The target was the DUF7344 domain-containing protein from Haladaptatus.

Target sequence: MSADSEDSGKTNEPPDELSITTTLNLLTEQRRRLIIDTLQQNEPPLAVADLAKEVTIRENDTSMPEVDDDEVLRTYMSLYHNHIPRLVDAEVVEYEQERDVVGLSKHSEQVADVLSAISDSELRNEESA

Starting minibinder: MARFEELYRRFLELLEGPDSESFWELLREVFREFLRFQEAYREREEEEEDEEEVREFRRYYRLYLILLRFVFLFYYRYYEGEDQ

Backbone model:
Amino acid sequence: MSADSEDSGKTNEPPDELSITTTLNLLTEQRRRLIIDTLQQNEPPLAVADLAKEVTIRENDTSMPEVDDDEVLRTYMSLYHNHIPRLVDAEVVEYEQERDVVGLSKHSEQVADVLSAISDSELRNEESA
Amino acid sequence: MARFEELYRRFLELLEGPDSESFWELLREVFREFLRFQEAYREREEEEEDEEEVREFRRYYRLYLILLRFVFLFYYRYYEGEDQ
Repeated sequence: MSADSEDSGKTNEPPDELSITTTLNLLTEQRRRLIIDTLQQNEPPLAVADLAKEVTIRENDTSMPEVDDDEVLRTYMSLYHNHIPRLVDAEVVEYEQERDVVGLSKHSEQVADVLSAISDSELRNEESA
Repeated sequence: MARFEELYRRFLELLEGPDSESFWELLREVFREFLRFQEAYREREEEEEDEEEVREFRRYYRLYLILLRFVFLFYYRYYEGEDQ
């Protein structure tokens, strides 16, 4: 389903890197940060439903024995309609429609590096407190 | 088999007289069935495809995925996305 942006009508090859502005904009939403982190930790490709469950668990930050099915469904809708398309457009992830799975794409490492740097800064602050 | 046809018929009926609560309930039921078939599909993905049971699981997985997409599209555009 997702078209390679290199095939979008011009033969111009896109740059190998995302701009820092684009990268930071992608990382403004917690759900997008959780998607990228989850894919990095769990050998992609992952089913969108599994991503939705994991995002829901992490957003709740609880040890609850079960996840609310309605909450998972709302997260799934948000991922499918909003976050995954944005990440696909930036070539951070790829989406396979027939299998309903998401994998990492060519800009994923760049974005993950920035995310890791942000996370490391947060951990240092928490340890100092 | 009869379950998919039932859910599909309910979708068509809702298109004629929609309300958000009924659409959400249908969406929840379709999602639940989709997850059941997706799990069965993944468990058998590495197995032989010659068995009728494996082909049936894959068929219903695709049918439920398609139905989920349509119910989801109508629900999201009319009841969730417009309020944001």

All structures and outcomes here were computed rather than measured, with each effect resting on how a predicted interface scored.

## Variant 1

The binder mutations Phe34Asn/Leu65Phe, in helices 2 and 3, replaced residues that both rested against the target's Asp100. The calculation disfavored this variant, so the starting design remained the current lead. Asn34 found no lasting partner, Phe65 lay against the target's Tyr80 instead, and the salt bridge from binder Arg42 to target Asp50 disappeared. Uncovering the area around Asp100 may have been the cost.

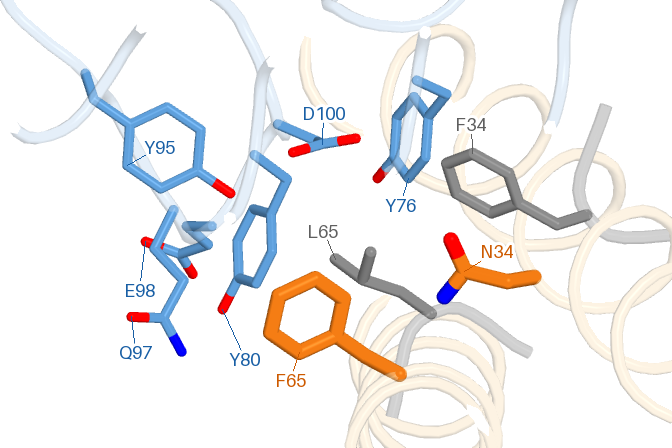
Phe34Asn/Leu65Phe near target Tyr80 and Asp100, with old side chains gray, new ones orange and target residues blue. The close-ups each come from a single predicted structure, whose polar contacts are dashed; the text goes by what most predictions agree on, which may be fewer bonds.

## Variant 2

In Phe31Ala/Arg69Lys, the phenylalanine had covered target Leu73 and Tyr76, while the arginine had hydrogen-bonded to target Tyr80 and Tyr95 and paired with Asp100. The variant was expected to be a much weaker binder. It could not be placed reliably on the target. Alanine gives up a large hydrophobic surface and lysine offers fewer hydrogen bonds than arginine, so either could have been responsible.

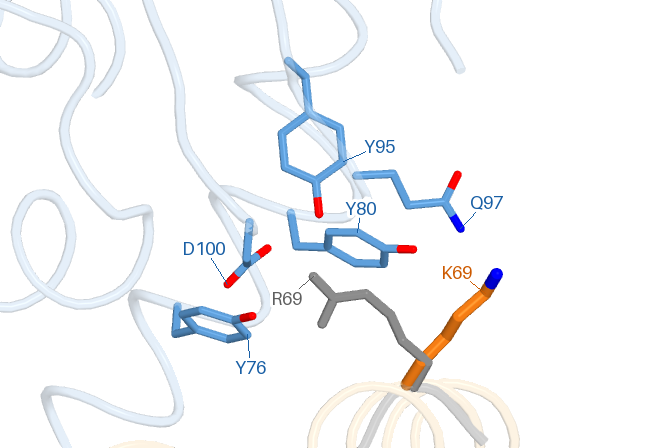
Arg69Lys, overlaid on the earlier design's pose, near target Tyr80, Tyr95 and Asp100.

## Variant 3

Leu65Arg/Leu68Lys put positive charges on helix 3, where the leucines had touched target Asp100 and Tyr76, respectively. This was far inferior by the score. Again the predicted placement was uncertain, leaving no contacts to interpret, though burying lysine's charge against an aromatic ring could be costly.

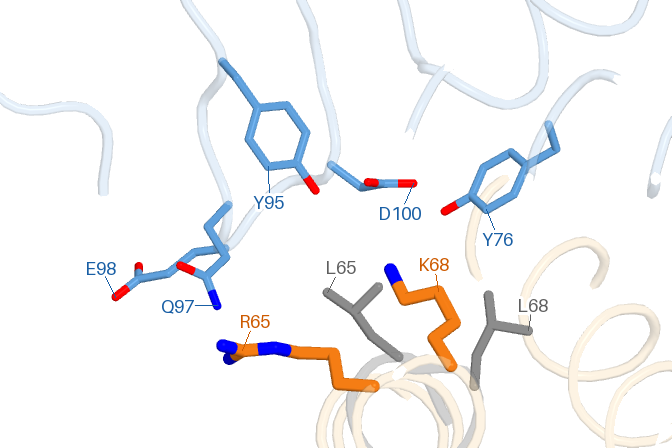
Leu65Arg/Leu68Lys, superimposed on the earlier design's pose, near target Tyr76, Gln97 and Asp100.

## Variant 4

Next came Tyr61Phe/Arg69His. Tyr61 had leaned on target Arg99 and hydrogen-bonded to its backbone, and Arg69 had reached target Tyr80, Tyr95 and Asp100. The calculation favored the pair, and it became the current lead.

Phe61 stayed against Arg99, whose backbone now bonded to binder Gln38. His69 nestled among target Tyr76, Met77, Tyr80 and His81, hydrogen-bonding to Tyr76 and His81. A compact polar ring probably suited this aromatic patch well enough to offset the lost salt bridge, although the mutations were not tested separately.

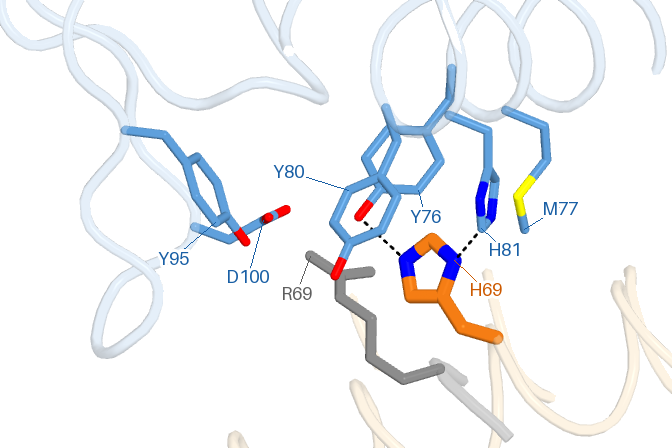
Arg69His among target Tyr76, Met77, Tyr80 and His81.

## Variant 5

Trp24Met/His69Gln removed that histidine from the aromatic patch, along with a helix 2 tryptophan that had spanned target Asp70, Leu73 and Arg74. A much weaker binder was expected. Met24 only grazed the target, and Gln69 touched and hydrogen-bonded to target Tyr80 alone. Either lost ring might have explained the drop.

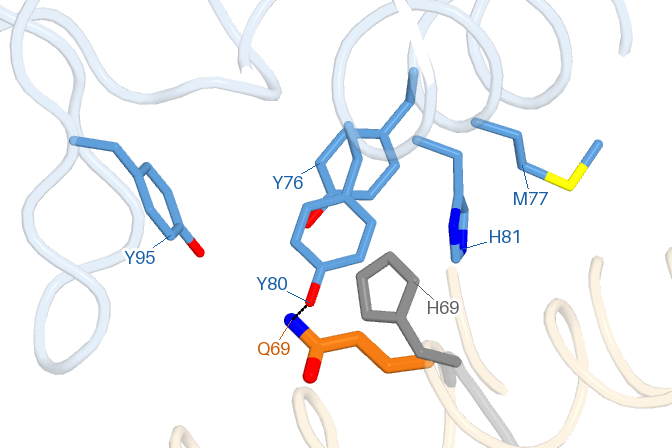
His69Gln near target Tyr76, Tyr80 and His81.

## Variant 6

Glu5Ala/His69Gln paired the same change in the aromatic patch with one in helix 1, where Glu5 had no persistent contact with the target. It was strongly disfavored by the calculation. Ala5 also stayed clear of the interface, and Gln69 again engaged only target Tyr80. This pointed to position 69: glutamine can hydrogen-bond, but apparently could not replace the fit of histidine's ring.

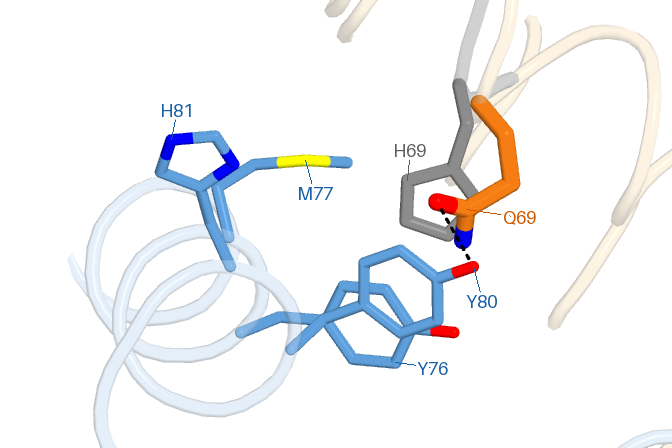
His69Gln beside target Tyr76, Met77, Tyr80 and His81.

## Variant 7

With Leu35Tyr/Leu65Asn, the changes fell on one leucine that brushed target Ala49 and another that lay against target Asp100. The result was far inferior by the score. Yet Tyr35 settled on Ala49 and hydrogen-bonded to target Asp50, and Asn65 bonded to the backbone of target Gln97. These gains may have been outweighed by lost packing at Asp100 and between binder His69 and target Tyr76.

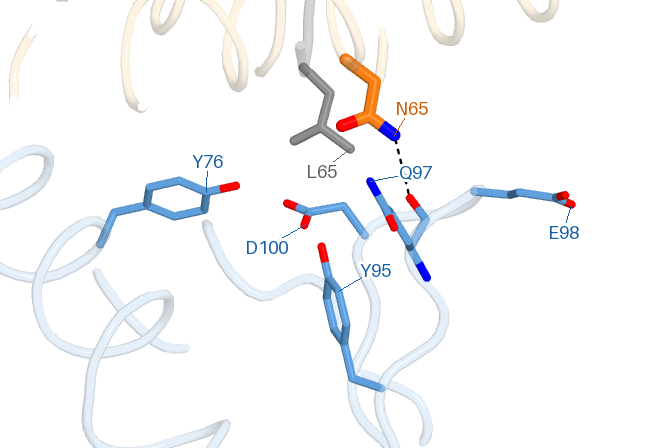
Leu65Asn near target Gln97 and Asp100.

## Variant 8

Leu65Arg/Phe72Ile altered two helix 3 residues, the leucine at target Asp100 and the phenylalanine at target Met77 and His81. This variant was expected to be a stronger binder and took over as the current lead, retaining Phe61 and His69.

Arg65 stretched along target Gln97 and Asp100 and hydrogen-bonded to the Gln97 backbone. Ile72 fitted against target Tyr76, Met77 and Tyr80, while His69 now bonded to Tyr76 and Tyr80. Arginine's reach and isoleucine's smaller, branched shape could both have helped. Since Arg65 was acceptable here, suspicion in variant 3 shifted toward Lys68, though the backgrounds differed.

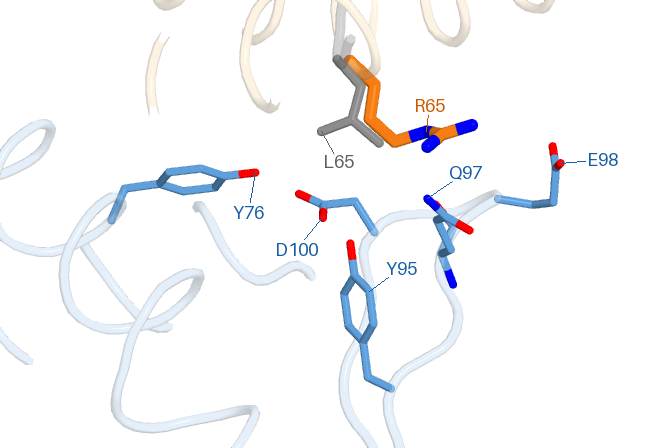
Leu65Arg alongside target Gln97, Glu98 and Asp100.

## Variant 9

Phe34Tyr/Phe61His made two rings more polar, the first lying against target Tyr76 and Asp100, the second against target Arg99. The score was essentially unchanged, and the current lead stayed. Tyr34 gained a hydrogen bond to Asp100 but left Tyr76, His61 only skimmed Arg99, and binder Arg62 paired with target Glu98. Gains and losses may have cancelled.

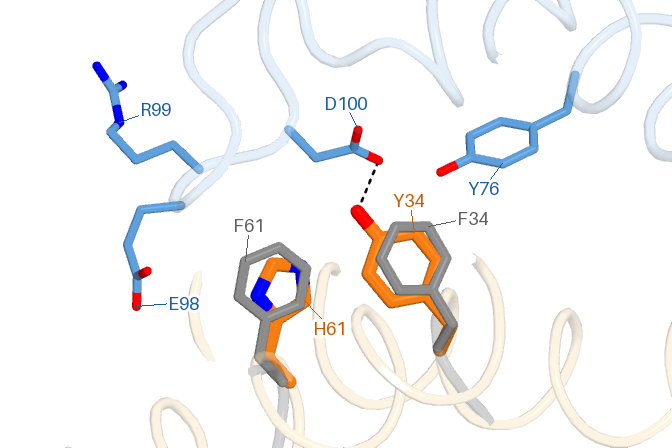
Phe34Tyr/Phe61His near target Tyr76, Arg99 and Asp100.

## Variant 10

Arg62Leu/His69Tyr replaced an arginine with no regular partner and the histidine bonded to target Tyr76 and Tyr80. The variant was inferior by the score. Leu62 hardly reached target Glu98. Tyr69 touched Tyr80 but made neither hydrogen bond, and binder Ile72 lost contact with Tyr80, suggesting that the larger ring fitted poorly.

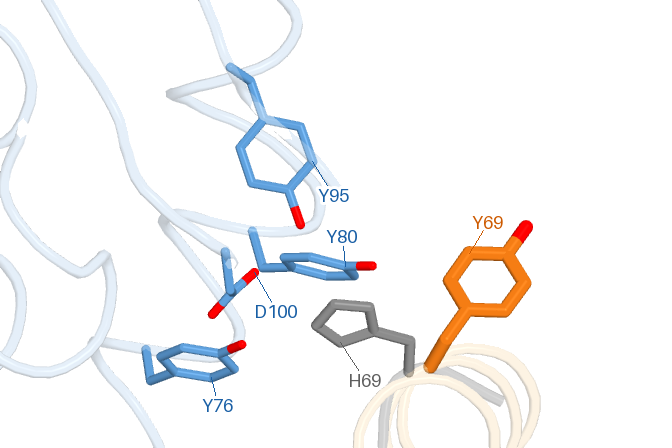
His69Tyr near target Tyr76 and Tyr80.

## Variant 11

In Arg65Met/Tyr76Phe, the arginine had run along target Gln97 and Asp100, and the binder's own Tyr76 had rested on target Met77 and His81. The calculation had no real preference, so neither mutation was kept. Phe76 preserved the tyrosine's contacts, and Met65 lay along target Gln97, Glu98 and Asp100 without the backbone hydrogen bond. At position 65, length seemed to matter more than charge.

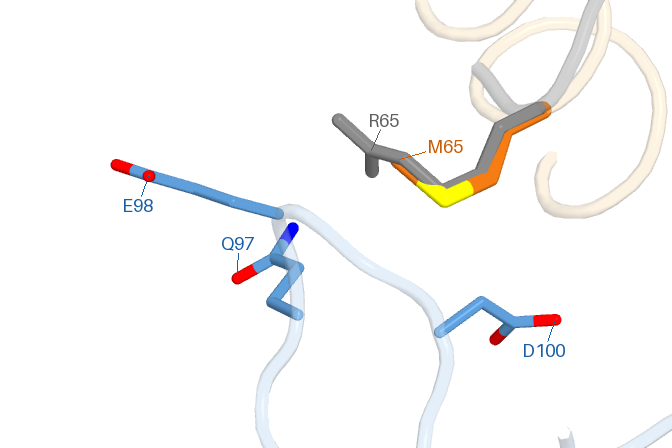
Arg65Met against target Gln97, Glu98 and Asp100.

## Variant 12

Leu35Lys/Leu68Asn exchanged the leucine near target Ala49 and the one against target Tyr76 for polar residues. This was expected to be a weaker binder. Lys35 reached Ala49 and Asn68 hydrogen-bonded to Tyr76, but binder Phe34 lost contact with that tyrosine, as did binder Phe31 with target Val72. As variant 3 had hinted, the target's Tyr76 probably preferred hydrophobic cover.

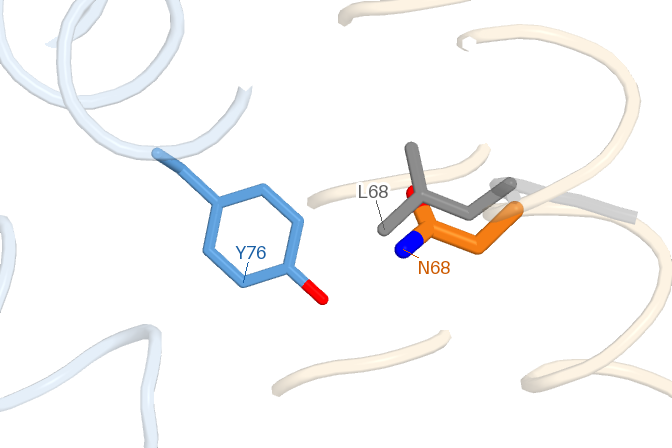
Leu68Asn beside target Tyr76.

## Variant 13

Gln38Leu/Arg65Lys changed a glutamine in light contact with target Ala47, Ala49, Arg99 and Asp100, and the arginine bonded to target Gln97. By the score it was level with the current lead, which was retained. Leu38 remained peripheral. Lys65 touched Asp100 and bonded to the backbone of target Gln97 and Glu98, apparently long enough to stand in for arginine.

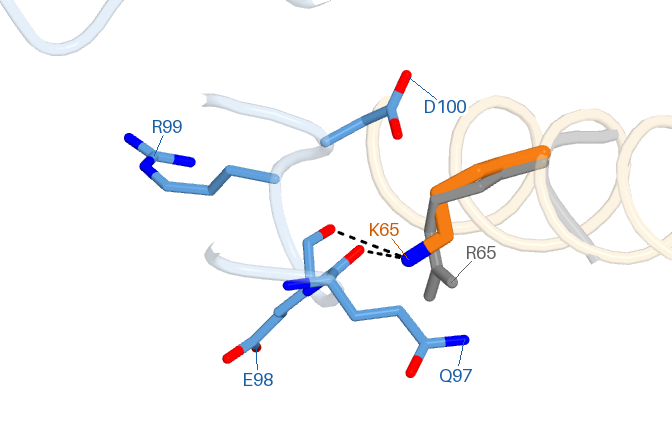
Arg65Lys near target Gln97, Glu98 and Asp100.

## Variant 14

Arg28Glu/Phe31Arg acted on helix 2, where Arg28 had formed a salt bridge with target Asp70 and Phe31 had covered target Val72, Leu73 and Tyr76. The calculation heavily disfavored it. Glu28 now put a negative charge near Asp70, and Arg31 held on to Leu73 alone. Repulsion and lost hydrophobic cover were both likely contributors.

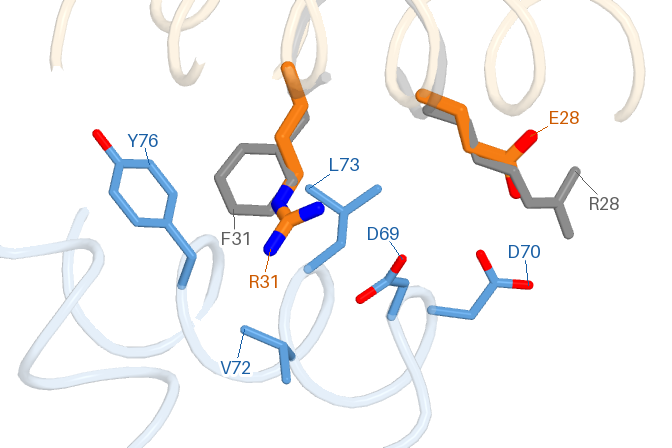
Arg28Glu/Phe31Arg facing target Asp70, Val72, Leu73 and Tyr76.

## Variant 15

Arg65Asn/Tyr76Gln put amides in place of the arginine along target Gln97 and Asp100 and the binder tyrosine on target Met77 and His81. A weaker binder was expected. Gln76 kept both neighbors, while Asn65 kept the Gln97 backbone bond but lost the packing. As in variant 7, asparagine looked too short, although losing the ring at binder position 76 may also have counted.

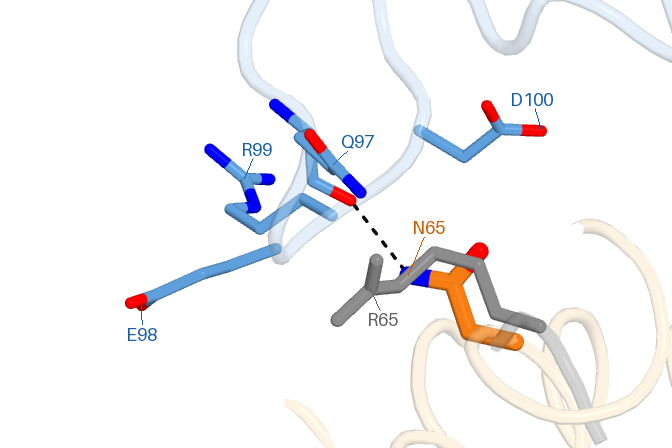
Arg65Asn near target Gln97 and Asp100.

## Variant 16

Before Arg42Lys/His69Phe, the arginine had paired with target Asp50 and the histidine had bonded to target Tyr76 and Tyr80. The variant proved far inferior by the score. Lys42 preserved the salt bridge, making position 69 the likelier cause. Phe69 touched Tyr80 but could not supply histidine's hydrogen bonds, and binder Ile72 again lost Tyr80. An aromatic ring alone was apparently insufficient.

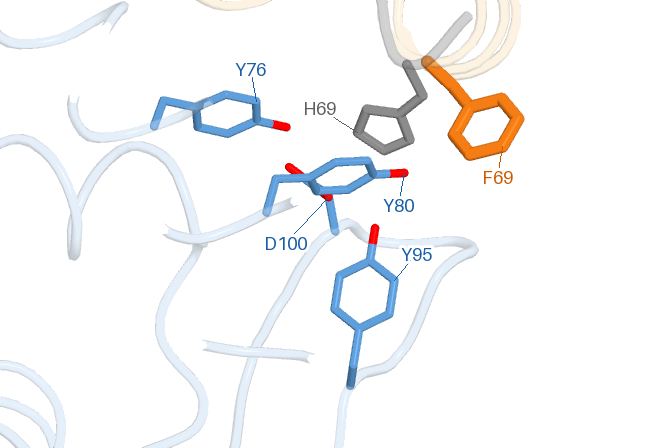
His69Phe near target Tyr76 and Tyr80.

## Variant 17

Trp24Met/Asp83Phe replaced the tryptophan over target Asp70, Leu73, Arg74 and Met77, plus an aspartate away from the interface. It was expected to bind about as well as the current lead and was not adopted. Met24 held Arg74 and Met77, and Phe83 found no stable partner. The large ring seemed dispensable here, consistent with His69Gln having driven the loss in variant 5.

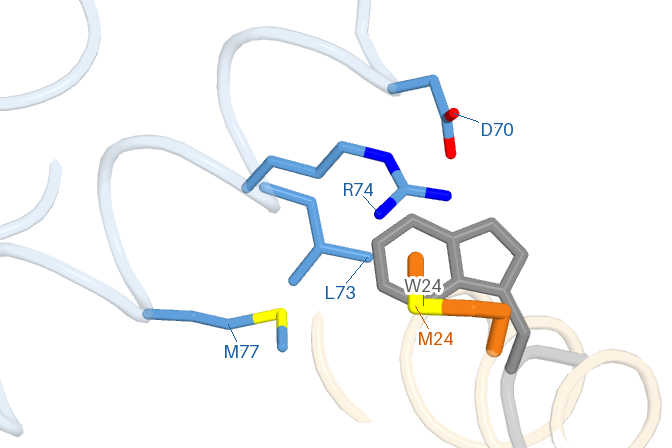
Trp24Met near target Asp70, Leu73, Arg74 and Met77.

## Variant 18

Phe31Leu/Arg65Thr shortened the residue covering target Val72, Leu73 and Tyr76 and the one lying along target Gln97 and Asp100. This pair was disfavored by the calculation. Leu31 reached only Leu73, and Thr65 scarcely met Gln97. Both probably left too much target surface uncovered, and their shares could not be separated.

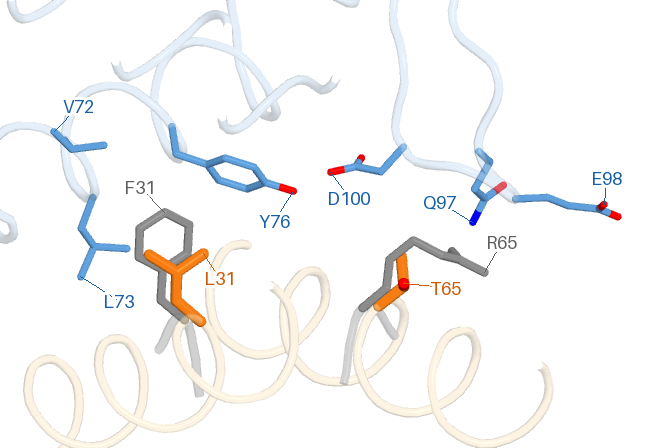
Phe31Leu/Arg65Thr near target Val72, Leu73, Tyr76, Gln97 and Asp100.

## Variant 19

Trp24Met/Arg65Lys revisited the tryptophan spanning target Asp70, Leu73, Arg74 and Met77 and the arginine at target Gln97 and Asp100. The score hardly moved, leaving the current lead in place. Met24 again touched Arg74 and Met77, and Lys65 bonded to the backbone of target Gln97 and Glu98. Both substitutions seemed tolerable, even though binder Arg28 came near the like-charged target Arg74.

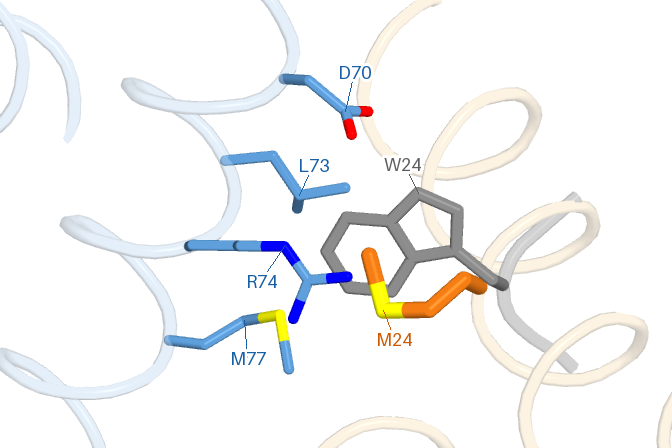
Trp24Met beside target Leu73, Arg74 and Met77.

## The final design

The best design overall was variant 8, carrying Tyr61Phe/Leu65Arg/Arg69His/Phe72Ile. It was far superior to the starting design by the score, and its interface was predicted with confidence.

Final sequence: MARFEELYRRFLELLEGPDSESFWELLREVFREFLRFQEAYREREEEEEDEEEVREFRRYFRLYRILLHFVILFYYRYYEGEDQ

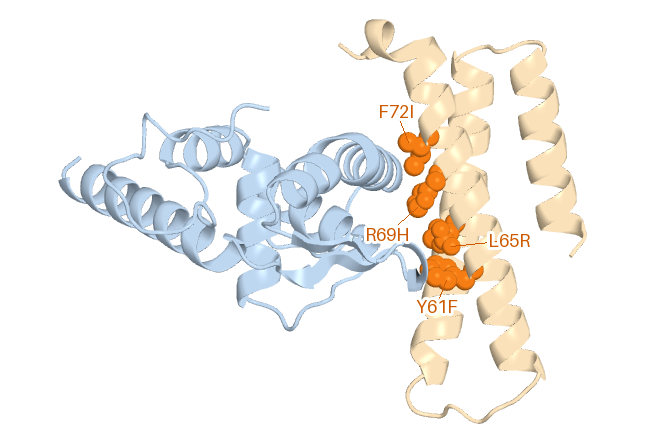
The final complex, with the target pale blue, the binder pale orange and the side chains that differ from the start as orange spheres.

## What the target wanted

The predictions favored hydrophobic cover over the target helix bearing Val72, Leu73, Tyr76, Met77 and Tyr80. Binder Phe31, Phe34, Leu68 and Ile72 supplied much of it, and histidine at position 69 added hydrogen bonds to the target's two tyrosines. At position 65, they favored a long side chain reaching target Gln97 and Asp100, with arginine, lysine and methionine performing similarly.

Around this core, binder Arg28 and Arg42 matched target Asp70 and Asp50, and Phe61 rested on target Arg99. There was some freedom on the binder, with methionine tolerated at 24, tyrosine at 34 and phenylalanine at 76.

The predictions argued against glutamine, tyrosine or phenylalanine at binder position 69, short polar residues at 65, smaller or charged residues at 31, polar ones at 68, and a negative charge facing target Asp70. Because mutations came in pairs, these preferences remained inferences, best supported where they recurred, at positions 65 and 69.